The target was a DUF3343 domain-containing protein from Oceanirhabdus.

Target sequence: MINEVEYIVILASNNYASLLYKKLLGRKCKITFISAPRSIARSCKKAIKFYKRDLNIVKQEIKNNKLKSKGIYKIEIKNKKINYVLVG

Starting minibinder sequence: DEEDEEGAKTLEAAIAKFSRFVDRFFAAHGGSSSSDSSSSSSDERKFDRKVDRLARAVQRLQAAEE

Structure prediction before any mutation:
């Protein structure tokens, strides 16, 4: 359990990403406000990186605040490459 | 106005500044990102820049508390 799988959520707008980040900070989740990877979003798009343990909390906050998600991606390292796998 | 650049000294203060700024934005714009199309491009850039600065301060303090 020492290696935690990480996920990225991309919201329909950067305003939604900012609101989600605020809500998750209030839930004391370990999260990072980042620029979305270019492979899954345009430049200037913001995203939130979080751990698998917080996935249900993230989904709950998106639903509770009626945010529009563009997708939740699992971060995988396969063959020494980073892959982003759409999971929600 | 330049008052929020480096004011927060604690993680809790940085989170509070981030939260207040986001709350003010959504209160002024009705909680939706696209309530007004013409004002959104300039206001969105200013919002994005300020949010980014505040979020970096939060993340910097989180790393320091690790």
């Amino acid at each position: 359990m020492i290696n935690e799988v990480e996920y990225i959520v991309i919201l329909a707008s950067n305003n939604y990403a900012s609101l989600l980040y605020k809500k998750l900070l209030g839930r004391k989740c370990k999260i990072t406000f980042i620029s979305a990877p270019r492979s899954i979003a345009r430049s200037c798009k913001k995203a939130i990186k979080f751990y698998k343990r917080d996935l249900n909390i993230v989904k709950q906050e998106i639903k509770n605040n009626k945010l529009k998600s563009k997708g939740i991606y699992k971060i995988e390292i396969k063959n020494k490459k980073i892959n982003y796998v759409l999971v929600g | 106005d330049e008052e929020d650049e480096e004011g927060a000294k604690t993680l809790e203060a940085a989170i509070a500044k981030f939260s207040r700024f986001v709350d003010r934005f959504f209160a002024a714009h009705g909680g939706s990102s696209s309530s007004d199309s013409s004002s959104s491009s300039s206001d969105e850039r200013k919002f994005d820049r300020k949010v980014d600065r505040l979020a970096r301060a939060v993340q910097r303090l989180q790393a320091a508390e690790e």

All structures here were computed rather than measured, and every effect on binding was a prediction from how the modelled interface was judged.

## Candidate 1: position 44

The mutation p.Glu44Gln, in the binder's third helix, was predicted to be beneficial. Glu44 had made no lasting contact with the target, whereas Gln44 formed a hydrogen bond with target Asn15. The two side chains are nearly the same size, but glutamine is uncharged and can both donate and accept hydrogen bonds, which plausibly made it a better partner for an asparagine. The gain came even though binder Val22 lost its contact with target Leu19 and binder Phe25 lost its contact with target Asn15. This candidate became the running best.

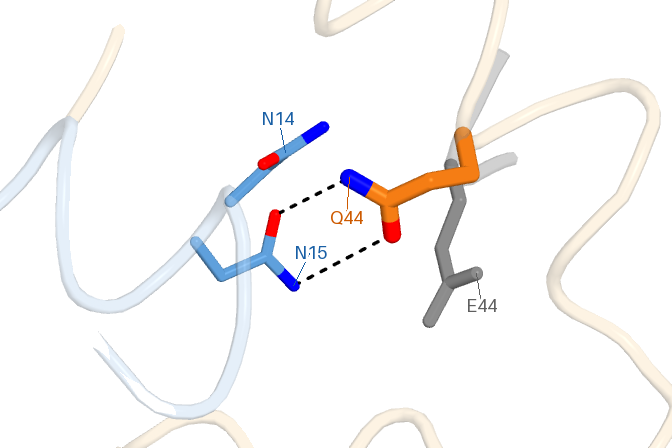
The p.Glu44Gln site near target Asn14 and Asn15, with the old side chain in gray, the new one in orange and target residues in blue. These views use one predicted model apiece and draw its polar contacts as dashes; only those that persist from model to model count as bonds in the text.

## Candidate 2: position 47

Further along the third helix, p.Phe47Gly was predicted to be neutral. The phenylalanine ring had rested against target Asn15 and Ser18, and glycine kept neither contact. Meanwhile, binder Val22 reached target Ser18 and binder Phe25 returned to target Asn15. The first helix may therefore have compensated by covering the same residues, or the ring may never have contributed much on such a polar patch. The running best kept Phe47.

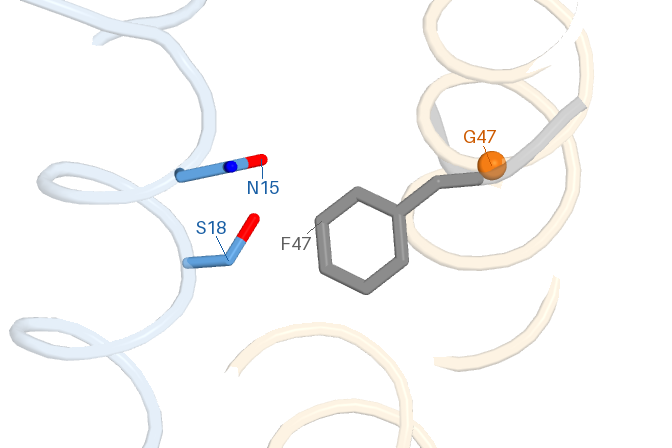
The p.Phe47Gly site with target Asn15 and Ser18.

## Candidate 3: positions 11 and 44

Together, p.Leu11Ala and p.Gln44Glu were computed to be neutral. Position 11, in the first helix, stayed clear of the target with either side chain. Restoring Glu44 reduced the hydrogen bond with target Asn15 to a glancing contact. A penalty might have been expected from undoing the earlier mutation, and the contacts did not explain its absence. Either Ala11 offset it indirectly or the advantage of glutamine was not very robust. Neither mutation was kept.

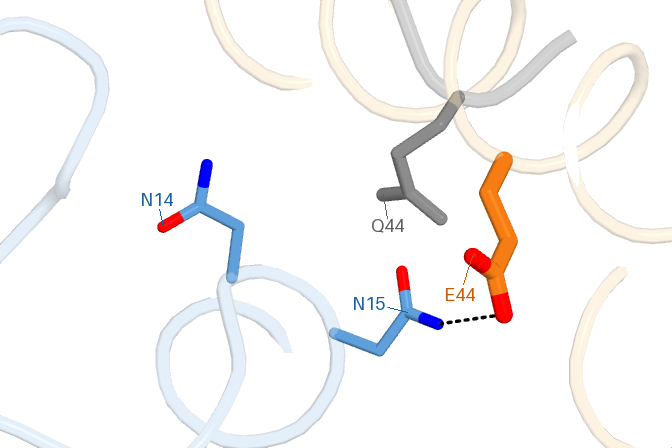
The p.Gln44Glu site with target Asn14 and Asn15.

## Candidate 4: positions 33 and 59

The pairing of p.Ser33Glu with p.Gln59Thr was also predicted to be neutral. Ser33, in a binder loop, had only grazed target Tyr16, and glutamate made no stable contact there. Gln59, in the third helix, had hydrogen-bonded to target Tyr21 and to the backbone of target Phe33 while lying against Thr32 and Phe33. The shorter threonine merely brushed Tyr21 and Thr32, and binder Phe47 also lost touch with target Asn15. The contacts offered no reason why these losses were tolerated, and the running best stood.

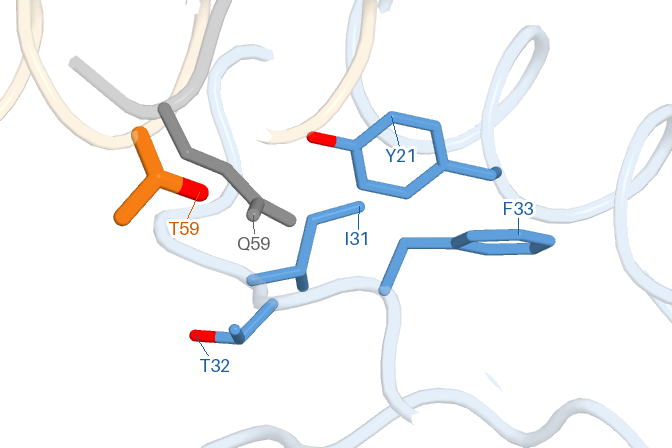
The p.Gln59Thr site with target Tyr21, Ile31, Thr32 and Phe33.

## Candidate 5: positions 32 and 48

Combining p.Ser32Pro and p.Asp48Met was computed to be favorable. In the loop, Ser32 had not engaged the target, but Pro32 settled against target Tyr16 and Leu19, and neighboring binder Ser33 gained a hydrogen bond from its backbone to target Ser13. Proline restricts the backbone and offers a small nonpolar ring, so it may have both steadied the loop and covered hydrophobic surface.

In the third helix, Asp48 had touched and hydrogen-bonded to target Asn14. Met48 gave up the bond but stayed against Asn14 and extended to target Phe33 and Lys46. A long, flexible, nonpolar side chain suits an aromatic ring and the hydrocarbon stem of a lysine. Elsewhere, binder Phe47 lost contact with target Asn15, and binder Val51 with target Ser18. The benefit could not be divided between the two mutations, and both entered the running best.

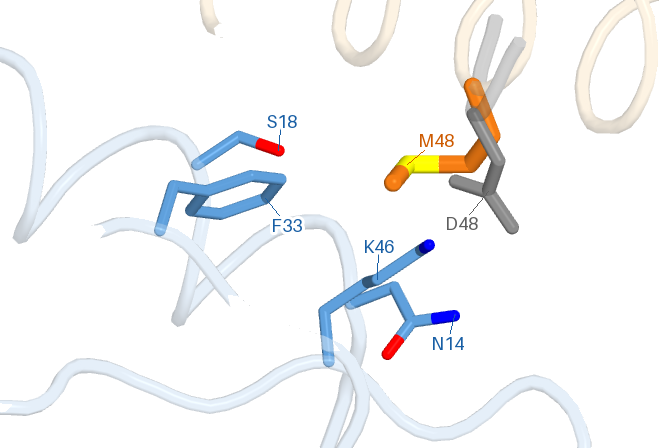
The p.Asp48Met site with target Asn14, Ser18, Phe33 and Lys46.

## Candidate 6: position 23

In the first helix, p.Asp23Glu was predicted to be neutral. Both acids lay against target Lys22 and formed a salt bridge with it, suggesting that the flexible lysine could accommodate either length. The hydrogen bond between the binder's Ser33 backbone and target Ser13 disappeared without an evident cost. Asp23 was retained.

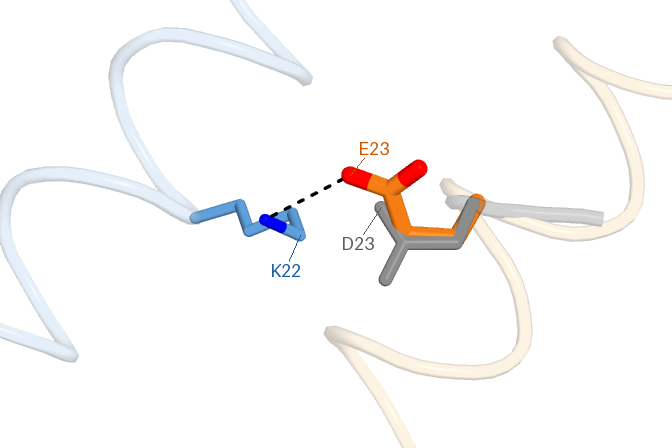
The p.Asp23Glu site with target Lys22.

## Candidate 7: positions 19 and 59

The double mutation p.Ser19Met and p.Gln59Met came out neutral in the prediction. Ser19, in the first helix, had touched target Lys22, and methionine added a contact with target Leu25. Met59 still lay along target Thr32 and Phe33 but lacked glutamine's hydrogen bonds to Tyr21 and the Phe33 backbone. A hydrophobic gain could have balanced a polar loss, or both could have been unimportant. The running best took neither methionine.

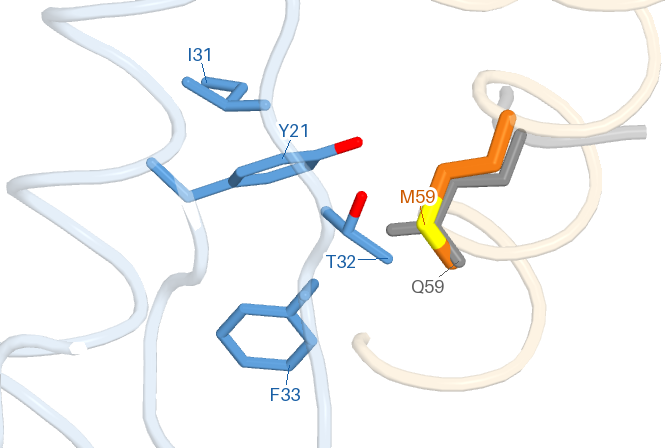
The p.Gln59Met site with target Tyr21, Ile31, Thr32 and Phe33.

## Candidate 8: position 66

At the binder's C-terminus, p.Glu66Gln was predicted to be beneficial. Glu66 had formed a salt bridge with target Lys30 in the starting design, but it had no persistent contact in the running best. Gln66 hydrogen-bonded to that same loop lysine. Charge alone would have favored glutamate, but an exposed salt bridge at a mobile chain end is often worth little. The new bond was a plausible source of the gain, although the contacts did not reveal why the amide engaged better. Gln66 was carried forward.

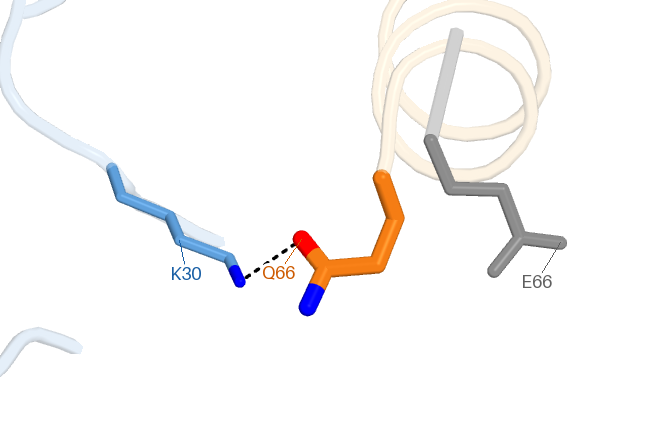
The p.Glu66Gln site with target Lys30.

## Candidate 9: position 59

On its own, p.Gln59Thr was computed to be neutral. The hydrogen bonds to target Tyr21 and the Phe33 backbone were lost again, leaving only faint contacts with Tyr21, Ile31 and Thr32. With no second mutation to mask a penalty, this suggested that Gln59 added less than its well-connected appearance implied. Hydrogen bonds at an interface replace bonds to water, so their net value can be small. Gln59 stayed in the running best.

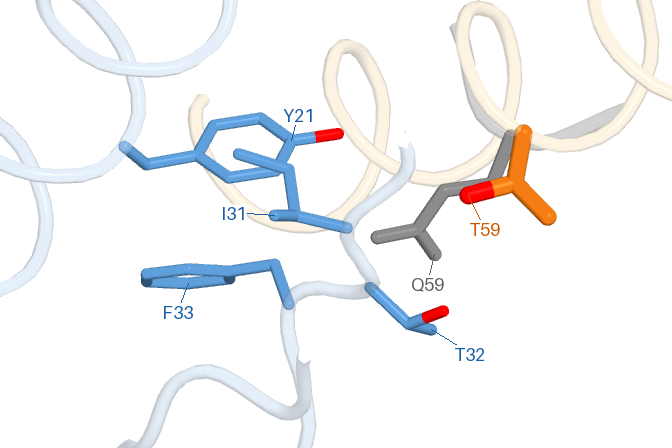
The p.Gln59Thr site alongside target Tyr21, Ile31, Thr32 and Phe33.

## Candidate 10: position 35

The loop mutation p.Ser35Ala was predicted to be neutral. Serine and alanine each just skimmed target Ser13, so the binder's hydroxyl apparently had no important role there. The running best was unchanged.

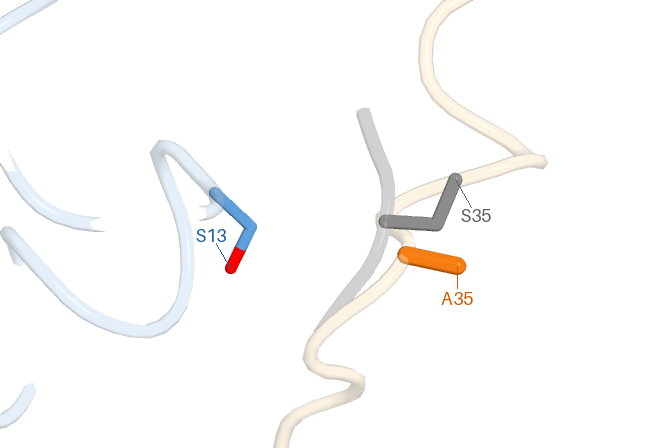
The p.Ser35Ala site with target Ser13.

## Candidate 11: position 26

Back in the first helix, p.Phe26Ile was predicted to be deleterious. Phe26 had spanned target Asn15 and Leu19, while isoleucine lost Leu19 and scarcely reached Asn15. A new contact between binder Val22 and target Ser18 did not make up for this. Hydrophobicity alone seemed insufficient, since the shorter, branched side chain lacked the ring's reach and broad face. Phe26 was kept.

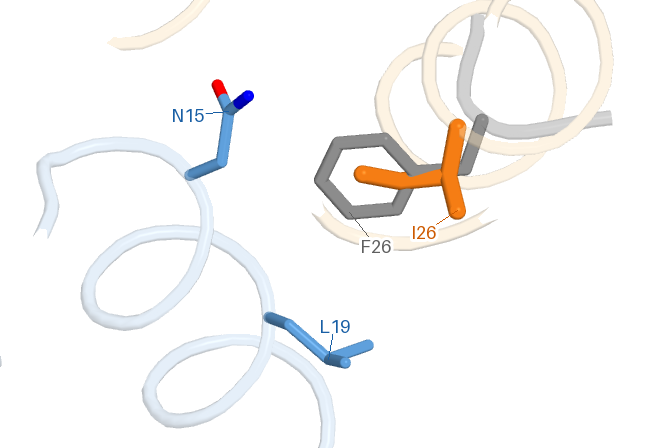
The p.Phe26Ile site with target Asn15 and Leu19.

## Candidate 12: position 32

The mutation p.Pro32Arg was computed to be unfavorable. In the running best, Pro32 by then sat against target Asn15 and Tyr16, and Arg32 found no stable contact in their place. Binder Asp36, in the second helix, also lost a hydrogen bond to the backbone of target Asn14. That more distant loss suggested that proline had helped position the whole segment. The running best retained Pro32.

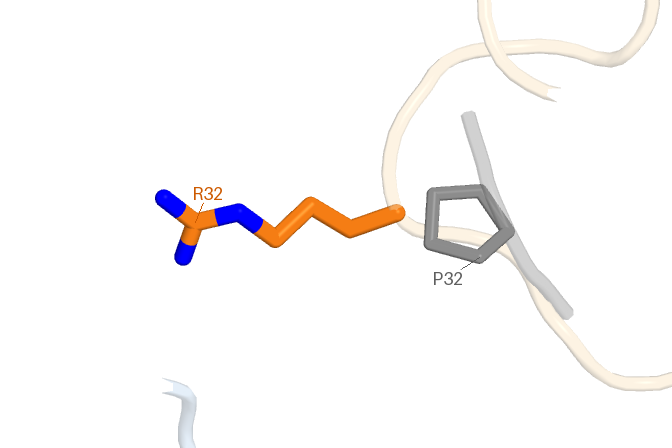
The p.Pro32Arg site, with the old binder laid onto the new pose and no target residue close enough to be drawn.

## Candidate 13: position 51

In the third helix, p.Val51Arg was predicted to be deleterious. Val51 had touched target Phe33. Arginine preserved that contact and also lay against and hydrogen-bonded to target Ser18, while binder Gln62 gained contact with target Lys30 and a hydrogen bond to the Cys29 backbone. However, binder Pro32 came away from target Tyr16, and binder Asp36 lost its bond to the Asn14 backbone. The bulky, charged side chain may have shifted the binder, trading valuable contacts for less useful ones. Val51 remained.

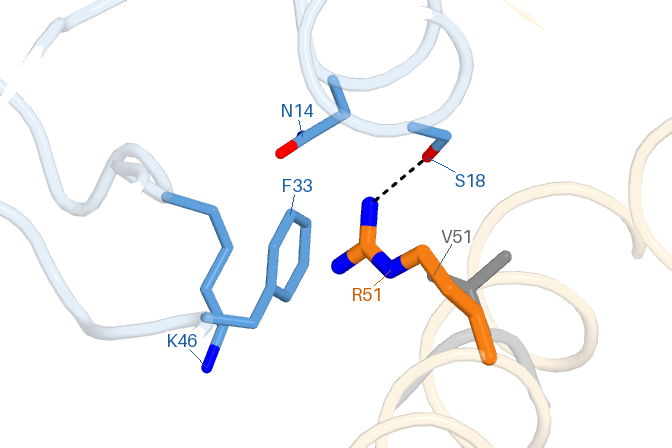
The p.Val51Arg site with target Asn14, Ser18, Phe33 and Lys46.

## Candidate 14: positions 26 and 55

Introduced together, p.Phe26Tyr and p.Ala55Lys were computed to be unfavorable. Tyr26 kept the contacts with target Asn15 and Leu19 and added a hydrogen bond to the Asn15 backbone. Lys55, in the third helix, kept alanine's contacts with target Tyr21 and Phe33 and added a hydrogen bond to the Phe33 backbone. The contacts thus did not explain the result. Partly burying a hydroxyl or a charge could have cost more than the new bonds returned, but neither mutation could be blamed individually. Both were dropped.

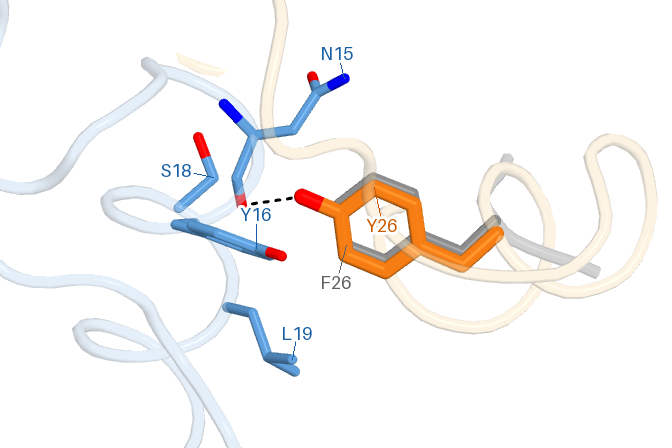
The p.Phe26Tyr site with target Asn15, Tyr16, Ser18 and Leu19.

## Candidate 15: position 48

The conservative mutation p.Met48Leu was predicted to be deleterious. Leucine still touched target Asn14 but no longer reached Phe33 or Lys46. Binder Asp36 also lost its contact with target Ser13 and its bond to the Asn14 backbone. Like the original aspartate, leucine is shorter than methionine and branched, so the site appeared to reward length and flexibility. The running best kept Met48.

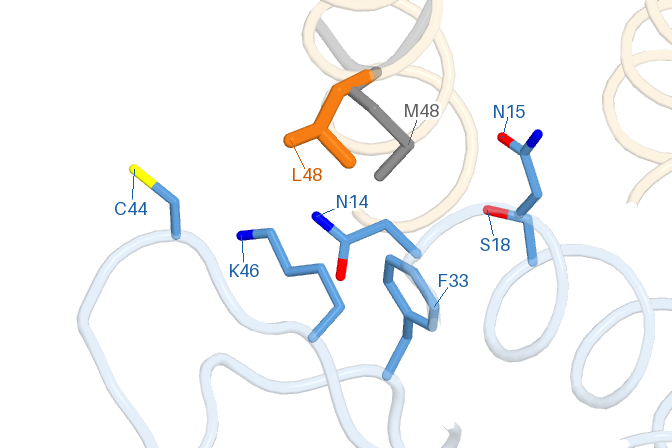
The p.Met48Leu site with target Asn14, Asn15, Ser18, Phe33, Cys44 and Lys46.

## Candidate 16: position 32

In the loop, p.Pro32Asn was computed to be unfavorable. The contacts with target Asn15 and Tyr16 vanished, as did the bond from binder Asp36 to the Asn14 backbone. Because a small, uncharged residue behaved like arginine, the likely cause was the loss of proline's ring and backbone restraint rather than bulk or charge. Pro32 stayed.

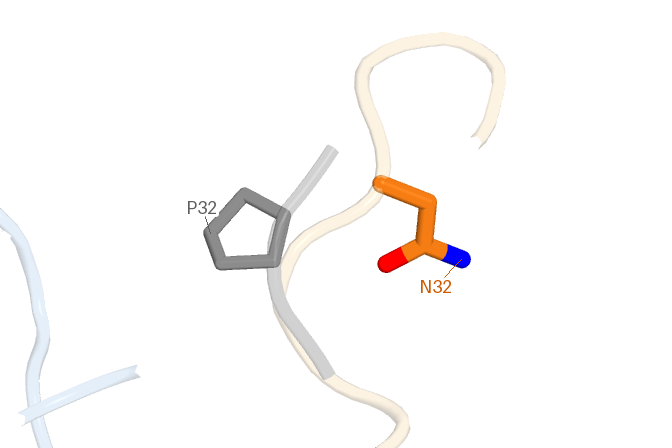
The p.Pro32Asn site, shown with the old binder laid onto the new pose and no target residue near enough to be drawn.

## Candidate 17: position 44

Shortening a third-helix side chain with p.Gln44Ser was predicted to be deleterious. Serine, presumably too short, lost the hydrogen bond to target Asn15. The binder's Pro32 backbone bonded to Asn15 instead, but binder Phe26 slipped off target Leu19. Being polar and uncharged was apparently not enough at this position, and Gln44 was kept.

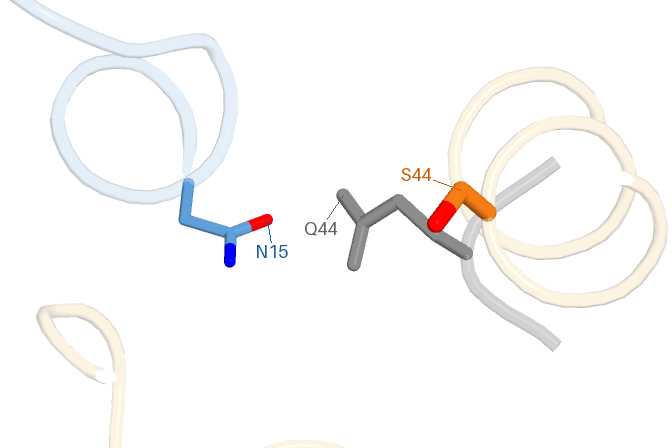
The p.Gln44Ser site with target Asn15.

## The resulting design

The best design overall was candidate 8, carrying p.Ser32Pro, p.Glu44Gln, p.Asp48Met and p.Glu66Gln. It was computed to be far more favorable than the starting design, and its interface was modelled with confidence.

Final sequence: DEEDEEGAKTLEAAIAKFSRFVDRFFAAHGGPSSSDSSSSSSDQRKFMRKVDRLARAVQRLQAAEQ

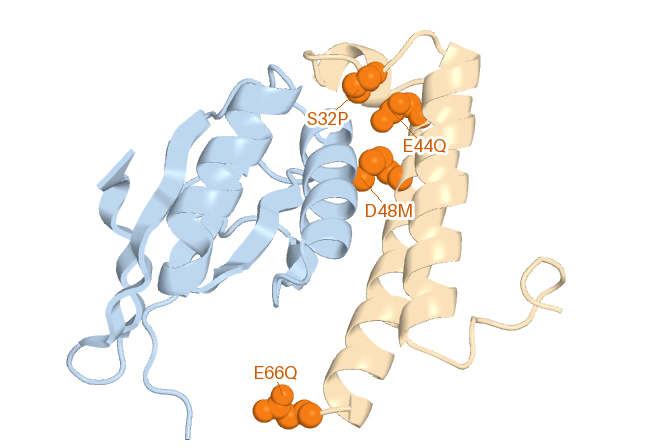
The whole final complex, with the target in pale blue, the binder in pale orange and the side chains that differ from the start as orange spheres.

## What the predictions favored

The clearest preferences lay around target Asn14, Asn15, Tyr16, Leu19 and Phe33. The predictions favored a phenylalanine ring at binder position 26 across Asn15 and Leu19, a proline at 32 against Asn15 and Tyr16, and a long, flexible methionine at 48 reaching Asn14, Phe33 and Lys46. They also favored glutamine at 66 for target Lys30 and at 44 for target Asn15, although the edge over glutamate at 44 was not seen when Ala11 came with the reversal.

Binder Asp36 was never mutated, but its bond to the target's Asn14 backbone was lost in several unfavorable candidates and looked worth preserving. Other contacts were present but untested, including binder Ile15 and Val58 against target Leu25, binder Phe18 against target Tyr21 and Lys22, and salt bridges from binder Asp36 and Asp52 to target Lys45 and Lys46, respectively. Either acid served at position 23 opposite target Lys22, and positions 35, 47 and 59 tolerated the smaller residues tried.

The predictions argued against shorter side chains at 26, 44 and 48, polar replacements for Pro32, a large charged residue in place of the compact valine at 51, and the combination of Tyr26 with Lys55. Overall, they favored side chains with the reach and shape to fit the target without disturbing the binder's loop, and extra hydrogen bonds alone did not guarantee a gain.